Side-chain substitutions in an antibody Fv against ribosomal protein uS17

The target was bacterial uS17, an RNA-binding protein of the small ribosomal subunit. The site addressed by the antibody Fv lay mostly on β-strands, taking in the lysine-rich N-terminal segment and a neighbouring surface of glutamates and aliphatic side chains.

Target sequence: MSKKILKGKVVSAKMQKTVVVAVELPKKHPIYGKMVKNTRRFKARIDNPIKEGDEVVIEECRPLSKEVTWIVTENLSEGKK

Starting design: VH: QVQLQESGPGLVKPSETLSLTCTVSGFSVTQYKLHWVRQAPGKGLEWLGVIDYKGNTNYNTPFTSRLTISVDTSKNQFSLKLSSVTAADTAVYYCARSIAGNLDHWGQGTLVTVSS VL: EIVLTQSPDFQSVTPKEKVTITCRASQSVGAALHWYQQKPDQSPKLLIKHADYRQSGIPSRFSGSGSGTDFTLTINSLEAEDAATYYCQQGYTYPLTFGQGTKLEIK

A model of the two together, with the target as the first chain:
């Protein structure tokens, strides 16, 4: 089983131990066939404080709840101070 | 500081099992995903497999029947066994760690030659 | 399995010039594309992670860009010590795969 790894921006950090991460995943338009912008939002578990606007890496995991199927593995904004 | 070091026999006979150990320091084997990568002389890098924090493994397709990666948490080591080796398995073998699929620290590598 | 194709395979370059190496993935890897430098008789060293994040300790002349299938490593004023083989690697899904390598030599 392959786990996906995505990079995105934290757009909400108001939840306990969970952030919402916006990820751009360009996709082929179903009618026109050209690539278009596609932004998806994912809920990801965190173990450390992460603030809105941080760039993070998330990894697919077993569902931790109905909507939380990702975990933050790296905060790229902390490495860029 | 963070270090990984491969060890094991440099010469292995055909049909036997290649066995290597990676000893790590500066971090625990339970904190990172742990990988083996090899490089035949004059060739590119070939990913062999990984063991994750929970002991789950993923092996590159050509090696699924011959490769075993394991971890020994008490010794802070992880290992590689590659069975039924041939001359095509002659390579420099590297251990490495990752956080999110990026191999941020590598061992120095050890040459293993498969020859009679 | 995701195949990564680098271009060029080999390049001979004058110091202080700008060098561009490309990596094309056979399918989208998002931003999960990493670059390594390998000098003769040394292990690979991570340069750029997640397409465009420079690893700690890497000189600012190295930069990366791209997403999806097309990625670029740029060396923005080549130094003699940059003579090495460069590899891209996708970390999006298993099996992890590397490009075939790009060898840079100094004229």

All structures and binding outcomes described here were predicted by computation, with no experimental measurement behind them. Binder residues carry the prefix VH or VL, and numbering runs sequentially along each chain instead of following an antibody scheme.

In the starting model, CDR-L3 lay along the target's N-terminus, while CDR-L1 and CDR-L2 gathered around target K7. Salt bridges joined VH K33 to target E59, VL K49 to target E74, and VL D52 to target K7. Each trial made a substitution in the working design, meaning the best variant up to that point, and was judged against it.

Trial 1 changed A to S at position 100 of VH, in CDR-H3, and was predicted to improve binding. The alanine had only grazed target I5, V57, T73 and E74. Serine rested against target V57 and formed hydrogen bonds with T73 and E74. Its hydroxyl probably supplied the gain by reaching nearby polar partners while adding little bulk. VH S100 entered the working design.

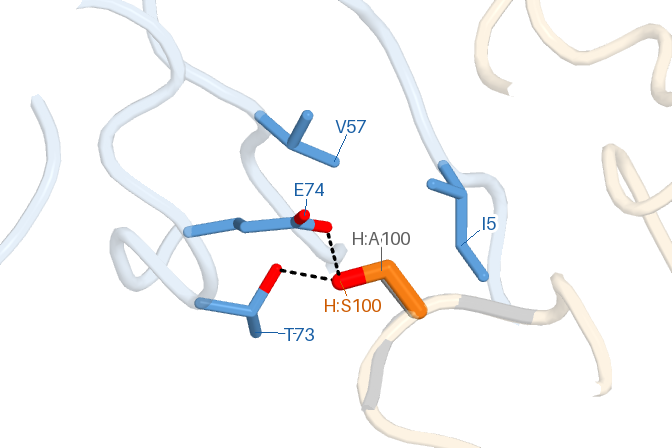
The change of A to S at VH position 100 is shown with the old side chain in gray, the new one in orange, and target I5, V57, T73 and E74 in blue. Here and below, any dashes link polar atoms that lie close in one sampled model; a bond that most other predictions lack is treated as absent in the text.

In trial 2, Y to W at position 92 of VL, in CDR-L3, was predicted to impair binding. In the working design, the tyrosine lay against target K4 and L6, and its backbone was hydrogen-bonded to that of target I5. The tryptophan variant could not be placed reliably, so its contacts were unknown. Tryptophan is also aromatic, but its larger ring system may have fitted this surface poorly. Tyrosine was retained.

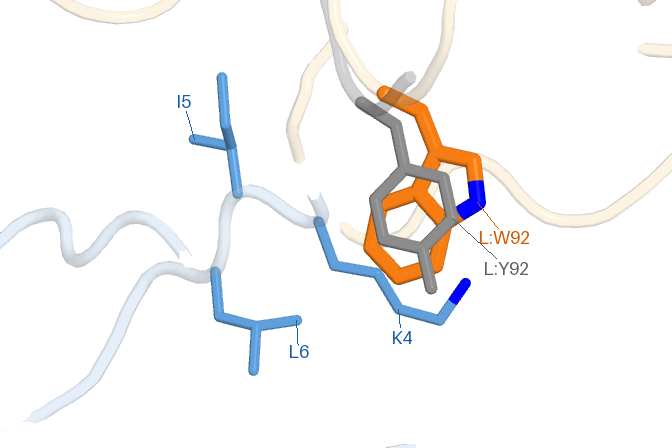
Y to W at VL position 92 is shown beside target K4, I5 and L6.

Trial 3 substituted Y to I at position 92 of VL, and predicted affinity was lower. Isoleucine settled against target I5, but the packing with K4 and L6 and the backbone hydrogen bond were gone. A short, branched side chain apparently could not cover the surface spanned by the tyrosine ring, and the substitution was set aside.

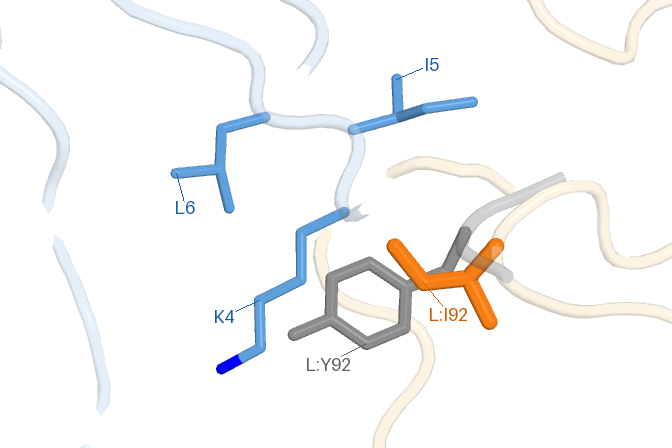
Y to I at VL position 92 is shown with target K4, I5 and L6.

The variant in trial 4, Y to L at position 92 of VL, also ranked worse and was dropped. Like isoleucine, leucine leaned on target I5 and reproduced none of the tyrosine's interactions. Since leucine branches farther from the backbone, branching at the β-carbon was unlikely to be the whole explanation for the previous result.

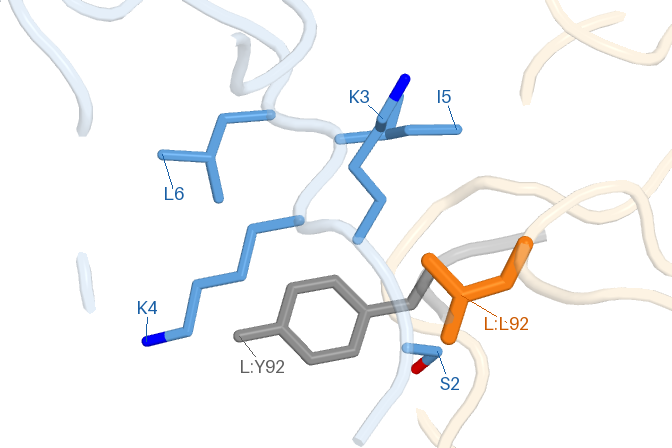
Y to L at VL position 92 appears alongside target S2, K3, K4, I5 and L6.

Trial 5, K to F at position 33 of VH, in CDR-H1, was predicted to be severely damaging. The lysine had formed a salt bridge with target E59, whereas the phenylalanine variant yielded no dependable model of the complex. An uncharged ring cannot replace an ammonium group as the partner of a carboxylate, so the lost charge pair was a likely cause, although the added bulk may have contributed. VH K33 stayed.

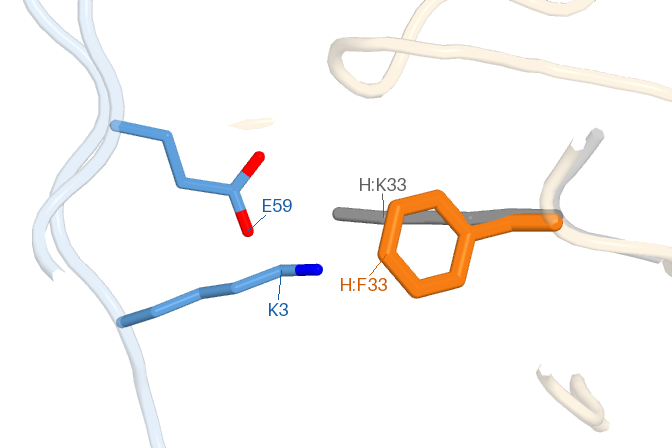
K to F at VH position 33 is shown with target K3 and E59.

With A to V at position 31 of VL, in CDR-L1, the design in trial 6 was predicted to bind far worse. The alanine's methyl group had sat against target K7, which also engaged VL H50 and VL D52. With valine, the binding arrangement became uncertain. One plausible reading was that the closely surrounded lysine left no room for a branched neighbour. Alanine was kept.

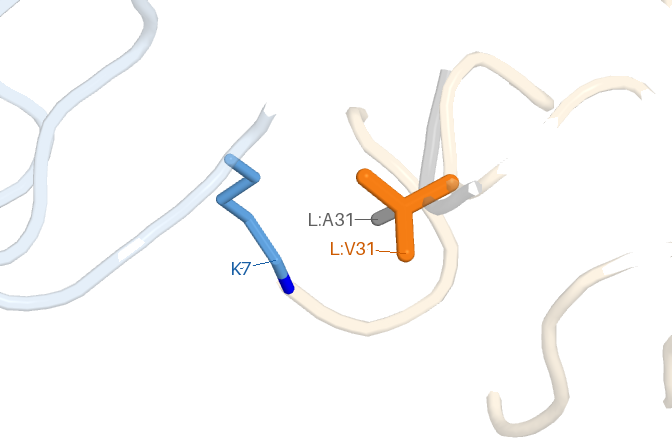
A to V at VL position 31 is shown next to target K7.

Trial 7 changed N to S at position 58 of VH, in CDR-H2, and was predicted to be tolerated, with essentially no change in rank. The asparagine had only brushed target S2, and the shorter serine made no persistent contact. So marginal an interaction seemed to contribute little. In the absence of a gain, the working design kept asparagine.

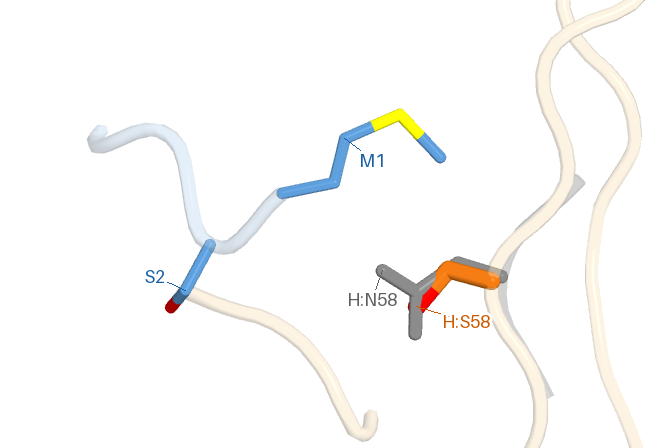
N to S at VH position 58 appears with target M1 and S2.

In trial 8, H to R at position 50 of VL, in CDR-L2, lowered predicted affinity sharply. The histidine had made a backbone hydrogen bond with target K7, nestled against V57 and L76, and hydrogen-bonded to E74. Arginine could in principle pair with that glutamate, but the variant had no trustworthy placement. Its long, flexible side chain probably could not satisfy the polar and nonpolar neighbours together as the compact ring had. The substitution was not adopted.

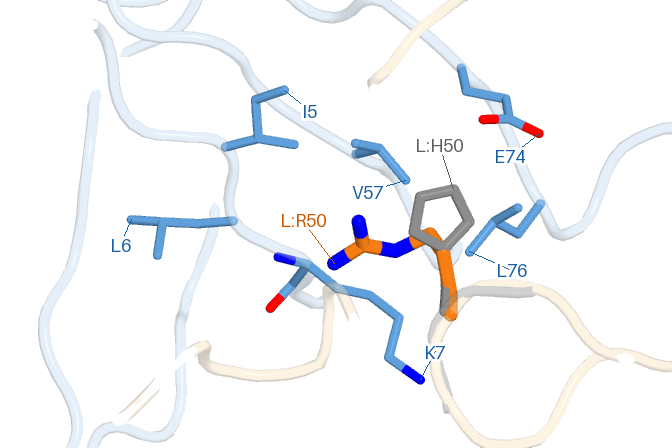
H to R at VL position 50 is overlaid on the earlier design's pose, among target I5, L6, K7, V57, E74 and L76.

Trial 9 introduced Y to M at position 92 of VL and ranked worse. Methionine made only glancing contact with target K3, K4 and I5, in place of the tyrosine's packing and backbone hydrogen bond. A flexible hydrophobic chain thus appeared unable to stand in for the flat ring, and tyrosine remained.

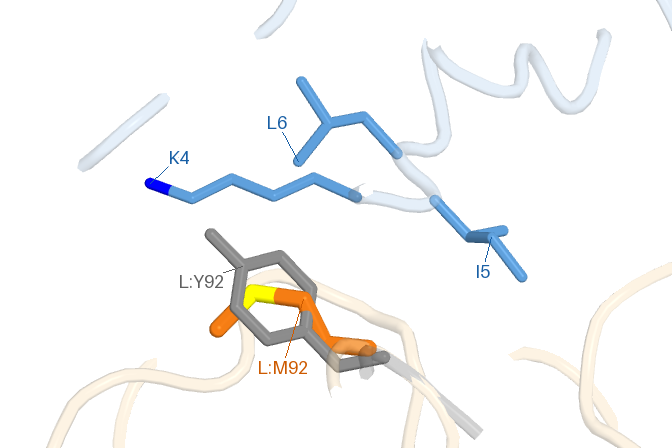
Y to M at VL position 92 is shown against target K4, I5 and L6.

The substitution in trial 10, Y to L at position 94 of VL, in CDR-L3, was predicted to be advantageous. The tyrosine had made a backbone hydrogen bond with target S2. Leucine preserved that bond and also packed against the serine, suggesting that a smaller aliphatic side chain sat more comfortably by the target's N-terminus. VL L94 was carried forward together with VH S100.

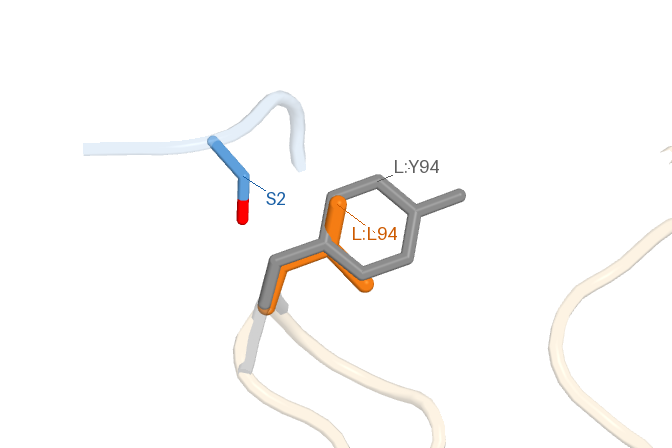
Y to L at VL position 94 is shown beside target S2.

Trial 11, Y to V at position 92 of VL, was predicted to impair binding. Valine gave up the tyrosine's interactions with target K4, I5 and L6 and merely skimmed S2 and K3. The effect spread along the loop: VL T93 lost its hydrogen bond to target S2 and its packing with K4, and VL L94 lost its backbone hydrogen bond to target S2. The tyrosine, which was retained, may therefore have helped to align its neighbours with the target.

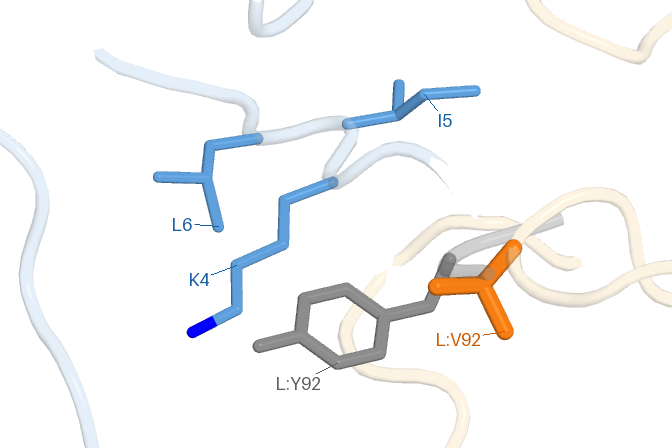
Y to V at VL position 92 appears with target K4, I5 and L6.

After T to I at position 93 of VL, in CDR-L3, the design in trial 12 ranked about the same. Threonine had hydrogen-bonded to target S2 and rested against K4, whereas isoleucine simply packed against S2. Either the new packing offset the losses or the threonine's contacts were worth little. The working design kept threonine.

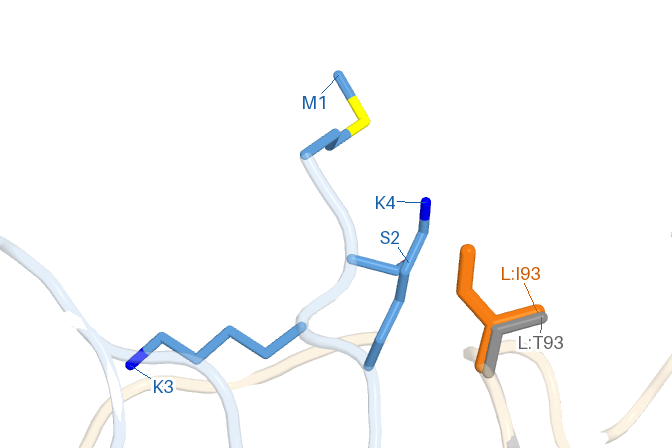
T to I at VL position 93 is shown with target M1, S2, K3 and K4.

Trial 13 changed H to V at position 50 of VL, and the variant was predicted to bind far worse. Its position on the target could not be established with confidence. Valine might offer a nonpolar surface to target V57 and L76, but its side chain cannot reproduce the histidine's hydrogen bonding. Taken with the arginine result, this suggested that the position needed both the shape and the polarity of the ring. Histidine stayed.

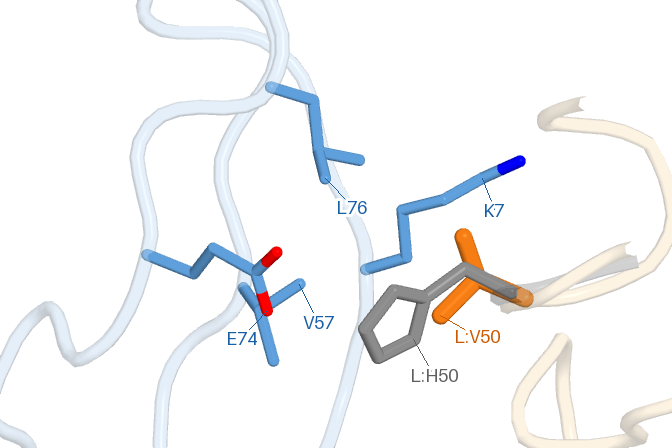
H to V at VL position 50 is shown among target K7, V57, E74 and L76.

In trial 14, G to N at position 101 of VH, in CDR-H3, gave a higher predicted affinity. Both residues made only slight contact with target I5, so the contacts did not explain the gain. Replacing glycine can restrict a loop's flexibility, but that remained conjecture here. VH N101 joined the working design.

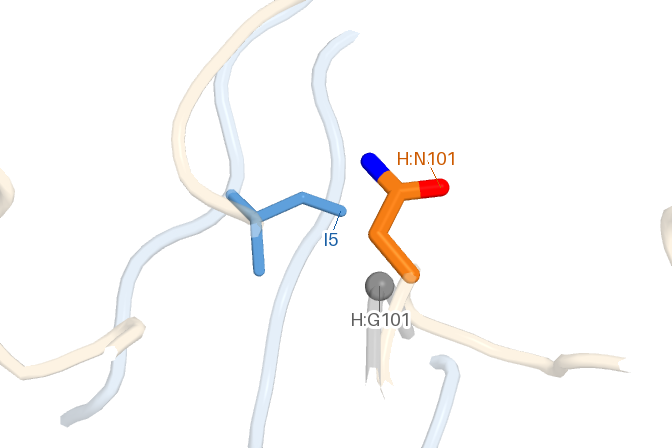
G to N at VH position 101 is shown near target I5.

Trial 15, N to D at position 58 of VH, left predicted affinity about unchanged. Neither the asparagine in this working design nor the aspartate held a lasting contact with the target. As with serine earlier, the position seemed too peripheral to matter much, even with a negative charge added. The substitution was not carried forward.

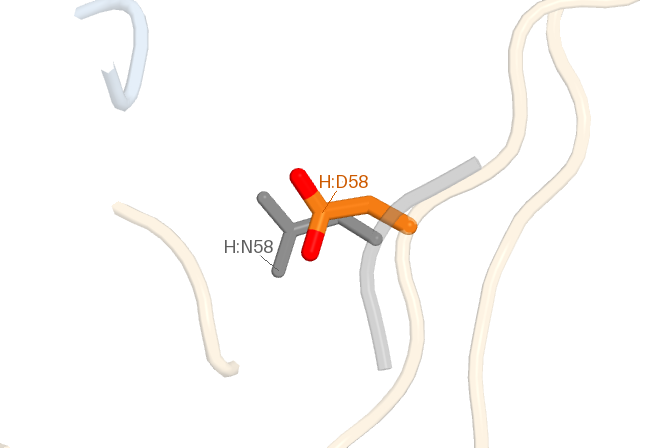
N to D at VH position 58 is shown with no target residue near enough to be drawn.

The best design overall combined A to S at position 100 of VH, G to N at position 101 of VH, and Y to L at position 94 of VL. It ranked far better than the starting design, and its interface was predicted with confidence.

Final design: VH: QVQLQESGPGLVKPSETLSLTCTVSGFSVTQYKLHWVRQAPGKGLEWLGVIDYKGNTNYNTPFTSRLTISVDTSKNQFSLKLSSVTAADTAVYYCARSISNNLDHWGQGTLVTVSS VL: EIVLTQSPDFQSVTPKEKVTITCRASQSVGAALHWYQQKPDQSPKLLIKHADYRQSGIPSRFSGSGSGTDFTLTINSLEAEDAATYYCQQGYTLPLTFGQGTKLEIK

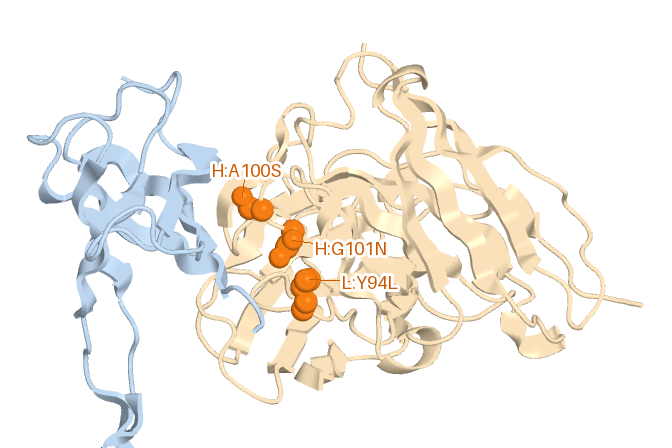
The whole final complex is shown with the target in pale blue, the binder in pale orange, and the side chains that differ from the start as orange spheres.

Taken together, the predictions favored a binder that enclosed target K7 and its neighbours with a small alanine at VL 31 and a compact, hydrogen-bonding histidine at VL 50. They also favored tyrosine at VL 92, lying against target K4 and L6 with its backbone bonded to I5, and a positively charged lysine at VH 33 opposite target E59. The modelled interface further included the salt bridges of VL K49 and VL D52, the contacts of VL Y53 with target E55 and L76, and the packing of VH I99 against target T73, although no trial tested these positions.

Around that core, the preferred residues were a small hydroxyl-bearing serine at VH 100 to reach target T73 and E74, leucine at VL 94 beside target S2, and asparagine over glycine at VH 101. VH 58 and VL 93 accepted the alternatives tried without a predicted benefit. The predictions argued against exchanging VL Y92 for tryptophan or an aliphatic residue, and most strongly against adding bulk at VL 31, putting an uncharged ring at VH 33, or replacing VL H50 with a long charged or small nonpolar side chain.